A helical surface that mixes small and greasy side chains with scattered charges poses an awkward problem: a binder must fit against it closely while compensating any polar groups it pulls out of water. The site here, on a nucleotide pyrophosphohydrolase, was such a surface, flanked by loops.

Target sequence: MRHYGELEALVIAWAAQKGILENGTPRAQAMKTWEETDELITAIENDNREEVIDALGDILVTIIIQAEMQGLKLVDCLESAYNVIAKRTGKMVDGQFVKDK

Starting minibinder, 92 residues: NLDAIMDLMIELAEKFIEAAENGDHEAAEEIIEILERIRDELRERLERAQKESRGAGAAGREALKKLMKRLRIALRVVNRFLDEIFERIYAQ

All structures and binding effects here were computed, and would need confirming by experiment. Each mutant was compared with its parent, the best design up to that point. Changes always refer to the binder, which faced the target with helices 1 and 3.

Ile17→Asn replaced a helix 1 side chain that lay against target Arg2 and Glu6. Honestly, the mutant looked like a long step backward in predicted binding. No reliable bound arrangement emerged. A polar amide was probably a poor substitute for hydrocarbon against the carbon stems of those charged residues.

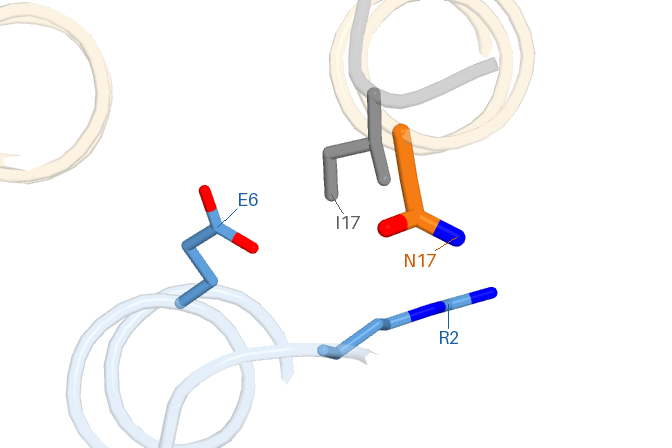
Ile17→Asn beside target Arg2 and Glu6, with the old side chain gray, the new one orange and target residues blue. Here and below, any dashes link polar atoms that lie close in one sampled model; the text goes by what most predictions agree on, which may be fewer bonds.

Val77→Phe changed the helix 3 residue resting on target Ala13. It was predicted to be strongly unfavorable for binding. The complex could not be modelled with confidence, perhaps because the helices came too close here to admit an aromatic ring.

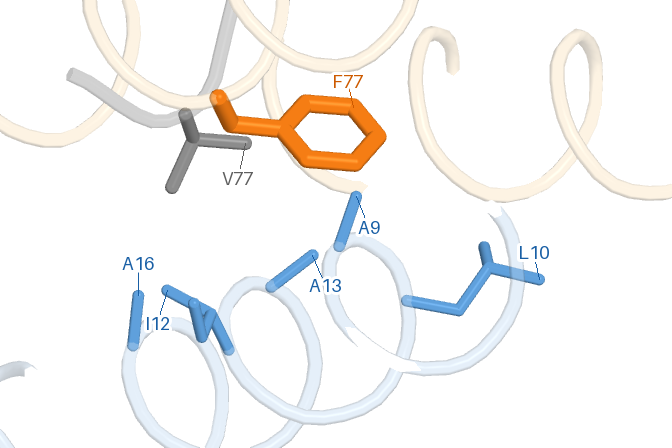
Val77→Phe with target Ala9, Leu10, Ile12, Ala13 and Ala16.

Glu14→Arg/Arg70→Lys altered a helix 1 glutamate that grazed target Arg2 and Leu10, and a helix 3 arginine that leaned on target Glu22 in a salt bridge. As far as predicted binding went, the pair was detrimental. Arg14 only brushed target Leu10, and Lys70 still touched Glu22 but lost the bridge. Lysine's shorter reach may have mattered, though the charge reversal at 14 could also have contributed.

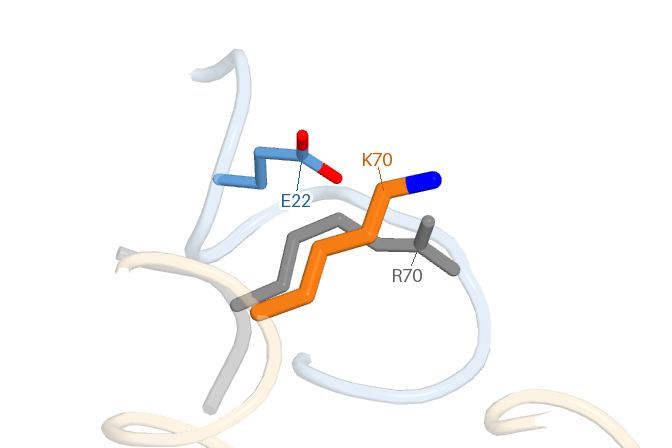
Arg70→Lys beside target Glu22.

Met6→Arg changed a helix 1 residue in faint contact with target Ala13, Ala16 and Gln17. In the prediction, this mutant looked like a major setback. It had no dependable placement on the target. The two alanines likely offered a charged group nothing in return for lost water.

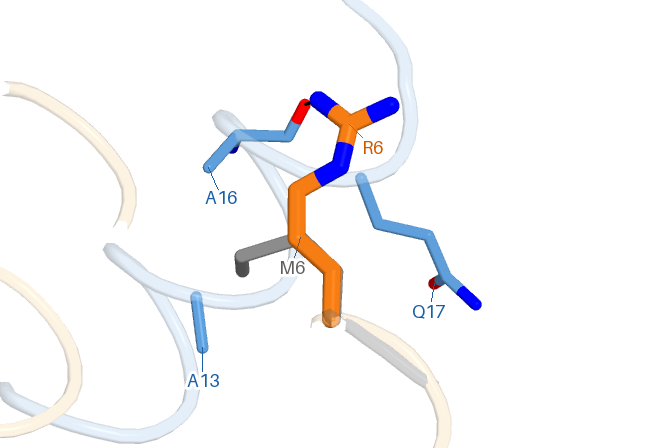
Met6→Arg near target Ala13, Ala16 and Gln17.

Ala13→Gly/Arg70→Asn removed a helix 1 methyl group that skimmed target Leu10 and replaced the arginine paired with target Glu22. The combination was computed to be highly unfavorable for binding, and its bound geometry was uncertain. Glycine may have loosened the helix, or asparagine may have fallen short of the glutamate.

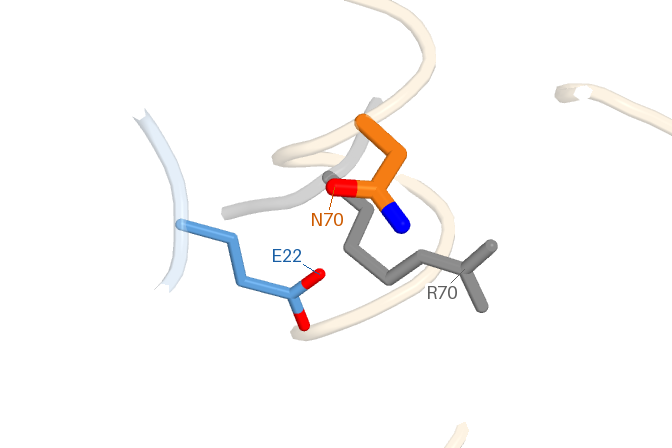
Arg70→Asn beside target Glu22.

Val77→Ala returned to the valine over target Ala13. For binding the target, it was predicted to be detrimental. Ala77 kept that contact, and binder Asp7, Met9 and Glu14 gained packing on target Gln17, Ala13 and Leu10, respectively, but binder Phe81 lost touch with target Leu10 and Ala13. Given the earlier phenylalanine result, valine seemed to be a spacer of about the size this gap allowed.

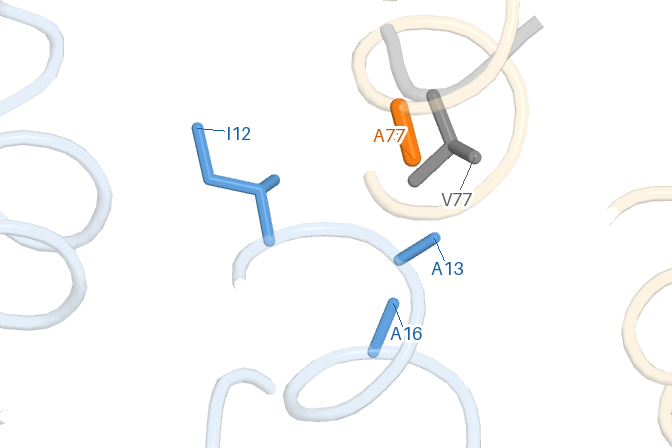
Val77→Ala with target Ile12, Ala13 and Ala16.

Val77→Ala/Glu84→Gln combined the same trimming over target Ala13 with neutralization of a helix 3 glutamate lying on target Gly5 and Glu6. Honestly, the modelled mutant looked like a step backward. Both new residues retained those contacts, while binder Phe81 again left target Leu10 and Ala13, this time picking up Glu6. Any benefit from the glutamine was apparently too small to offset the alanine.

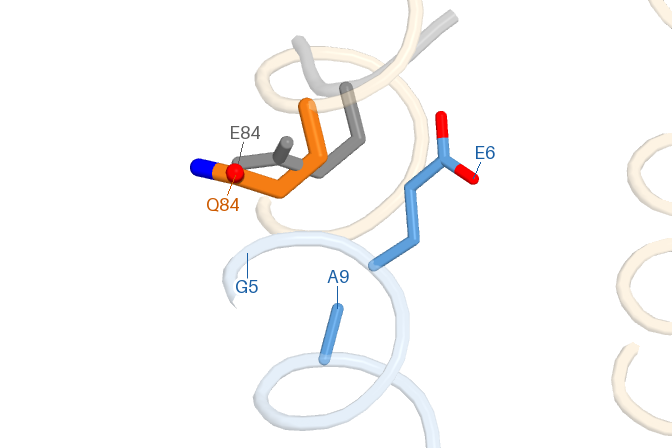
Glu84→Gln with target Gly5, Glu6 and Ala9.

Val77→Phe/Glu84→Thr/Arg88→Ser changed those same two positions and, farther along helix 3, an arginine that touched target His3 and formed a salt bridge with target Glu6. The set was predicted to be very unfavorable for binding. No trustworthy complex resulted. Phe77 had done much the same alone, so the other two changes could not be judged.

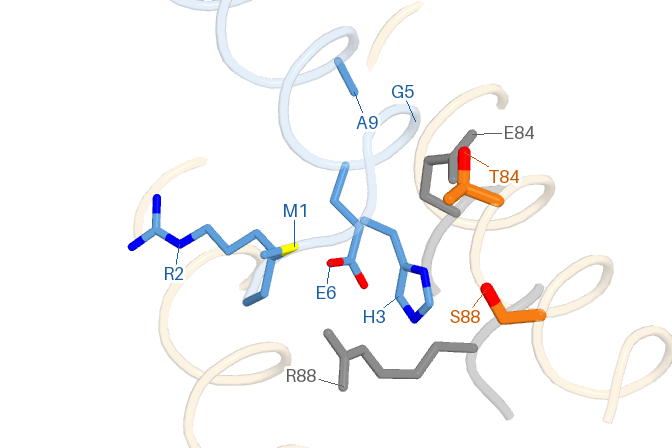
Glu84→Thr/Arg88→Ser with target Met1, Arg2, His3, Gly5, Glu6 and Ala9.

Asp83→Glu/Glu84→Lys lengthened a helix 3 aspartate that had no lasting target contact and reversed the charge lying on target Gly5 and Glu6. As far as computed binding went, the pair was beneficial, and it replaced the starting design as parent. Glu83 just reached target Lys73, and Lys84 kept the old packing. Elsewhere, binder Glu14 settled onto target Leu10, and binder Glu21 hydrogen-bonded to the backbone of target Arg2. Better charge matching was a plausible reason, since each new side chain neighboured an opposite charge, but neither change was tested alone.

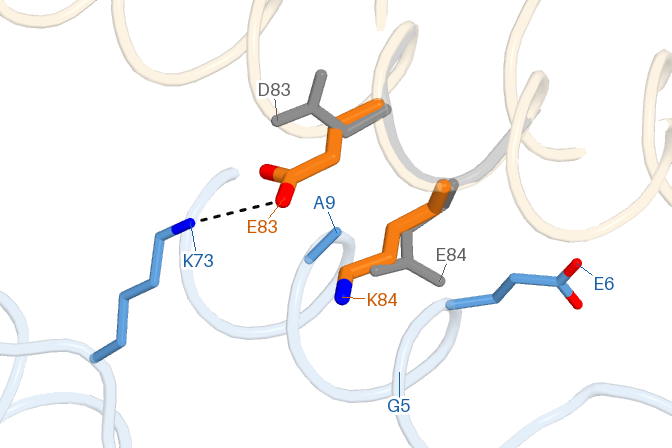
Asp83→Glu/Glu84→Lys with target Gly5, Glu6, Ala9 and Lys73.

Lys69→Arg/Arg76→Met/Arg80→Phe altered three basic residues on helix 3. Lys69 had hydrogen-bonded to the backbone of target Glu22, both arginines had formed salt bridges with target Glu68, and Arg80 had also lain on target Ile12. The mutant looked like a large step backward in expected binding. It could not be placed reliably. Hydrophobic replacements would have left Glu68 without its positive partners, a likely cost, although the change at 69 may have added to it.

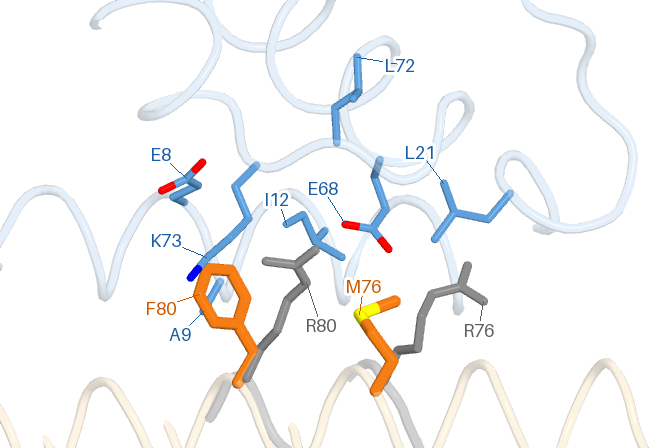
Arg76→Met/Arg80→Phe among target residues including Ile12, Leu21, Glu68 and Leu72.

Lys66→Tyr/Arg88→Val replaced a helix 3 lysine that lightly touched target Glu22, and the arginine that in this parent met target His3, Glu6 and the Met1 backbone. The pair was predicted to be sharply unfavorable for binding. No convincing binding mode appeared. Valine could supply neither arginine's salt bridge nor its side-chain hydrogen bond, which may explain the result, though the tyrosine's share was unknown.

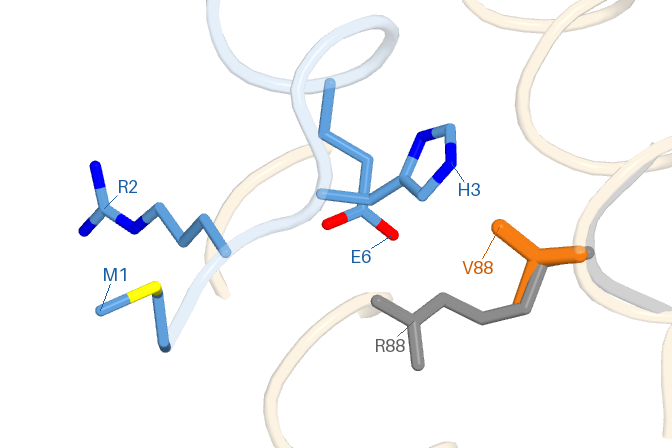
Arg88→Val with target Met1, Arg2, His3 and Glu6.

Ala13→Met/Arg70→Gln/Phe81→Leu changed the alanine skimming target Leu10, the arginine that now merely rested on target Glu22, and a helix 3 ring covering target Ala9, Leu10 and Ala13. For predicted binding, the trio was beneficial, and it became the parent. Met13 lay against target Glu6 and Leu10, Leu81 kept only target Ala9, and Gln70 added a hydrogen bond to Glu22. Binder Met6 gained packing on target Ala13, while binder Glu21 lost its bond to target Arg2. Methionine may have filled space vacated by the ring, but no single change could be credited.

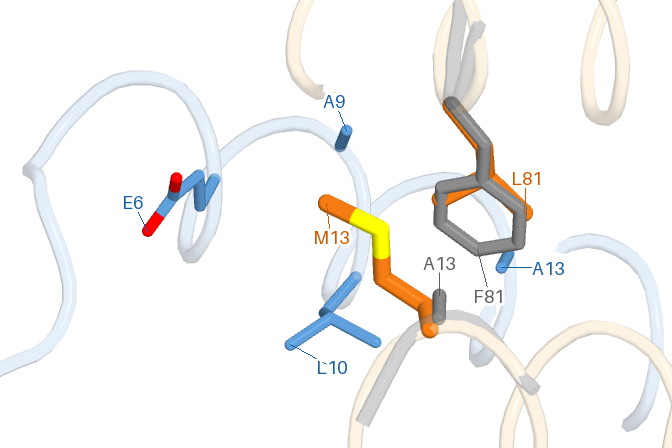
Ala13→Met/Phe81→Leu with target Glu6, Ala9, Leu10 and Ala13.

Glu14→Leu/Arg80→Lys/Arg88→Phe replaced the glutamate on target Leu10, the arginine spanning target Ile12 and Glu68, and the arginine at target Met1, His3 and Glu6. Honestly, the computed result looked like a big step backward. Leu14 and Lys80 preserved their predecessors' contacts, salt bridge included. Phe88 kept only His3, and binder Lys84 slipped off target Glu6. Suspicion therefore fell on the lost polar bonds at 88, without proof.

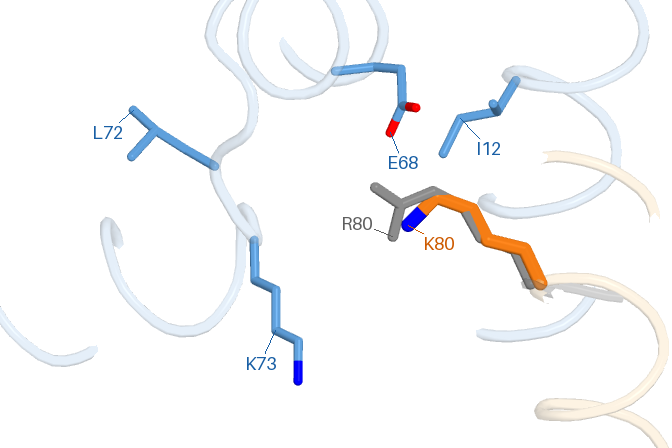
Arg80→Lys with target Ile12, Glu68, Leu72 and Lys73.

Asp3→Pro changed a residue at the start of helix 1 that only brushed target Gln17. It was predicted to be favorable for binding and was carried forward. Pro3 touched Gln17 just as faintly, while binder Met6 and Ile73 lost packing on target Ala13 and Ala16, respectively. The contacts did not explain the gain. Proline is often tolerated in a helix's first turn and might have steadied this one.

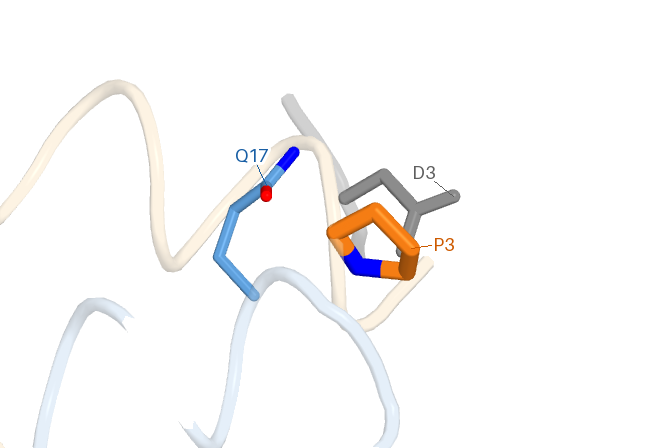
Asp3→Pro near target Gln17.

Ala59→Glu/Gln92→Ser altered a helix 3 residue and the binder's tail, neither in sustained contact with the target. As far as modelled binding went, the pair was neutral, and the parent was kept. The new residues also stayed clear of the target, presumably the reason so little changed.

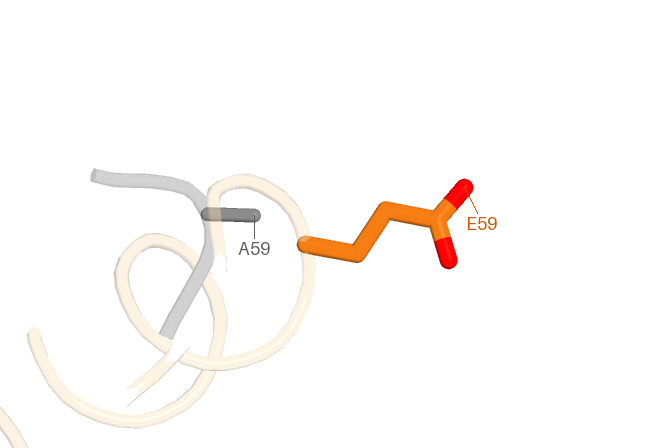
Ala59→Glu, with no target residue near enough to draw.

Glu14→Gln/Arg76→His/Arg88→Ala changed the glutamate now grazing target Arg2 and Leu10, an arginine paired with target Glu68, and the arginine at target Met1, His3 and Glu6. The mutant looked like a severe setback for predicted binding. Gln14 rested on Leu10, His76 met Glu68 with a hydrogen bond in place of the salt bridge, and Ala88 merely touched Glu6. Binder Arg80 left target Ile12, and binder Lys84 traded target Glu6 for Ala9. Weaker charge pairing at both target glutamates was the likely cause.

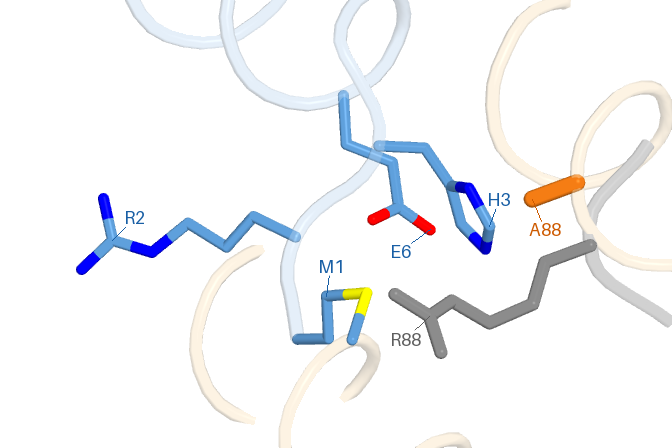
Arg88→Ala with target Met1, Arg2, His3 and Glu6.

The best design overall carried Asp3→Pro/Ala13→Met/Arg70→Gln/Phe81→Leu/Asp83→Glu/Glu84→Lys. It was predicted to bind far better than the start, with a confidently modelled interface.

Final sequence: NLPAIMDLMIELMEKFIEAAENGDHEAAEEIIEILERIRDELRERLERAQKESRGAGAAGREALKKLMKQLRIALRVVNRLLEKIFERIYAQ

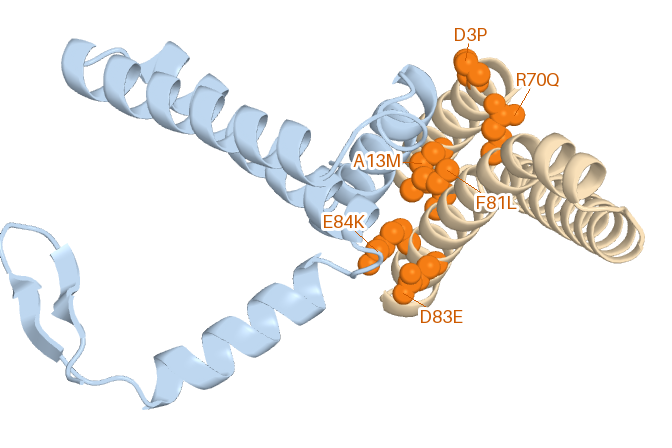
The final complex, with the target pale blue, the binder pale orange and side chains that differ from the start as orange spheres.

The predictions favored a closely fitted hydrophobic middle. On binder helix 1, Met6 covered target Ala16 and Gln17, Ile10 met Ala13, Met13 met Glu6 and Leu10, and Ile17 lay along Arg2 and Glu6. On binder helix 3, Ile73, Val77 and Leu81 rested on target Leu21, Ala13 and Ala9, respectively.

Around that middle, they favored complementary polar partners. Binder Arg76 and Arg80 paired with target Glu68, and binder Glu83 with target Lys73. Binder Arg88 linked target Glu6 and the Met1 backbone, with Lys84 alongside. Binder Lys69 and Gln70 hydrogen-bonded to target Glu22, so position 70 did not require a charge, while binder Asp7 and Glu21 bonded to target Gln17 and the Met1 backbone.

The predictions argued against a small polar residue at binder position 17, arginine at 6, and either an aromatic ring or alanine at 77. They also favored keeping long, positive side chains facing target Glu6 and Glu68: every mutant that gave up Arg76, Arg80 or Arg88 fared far worse, although each carried other changes too.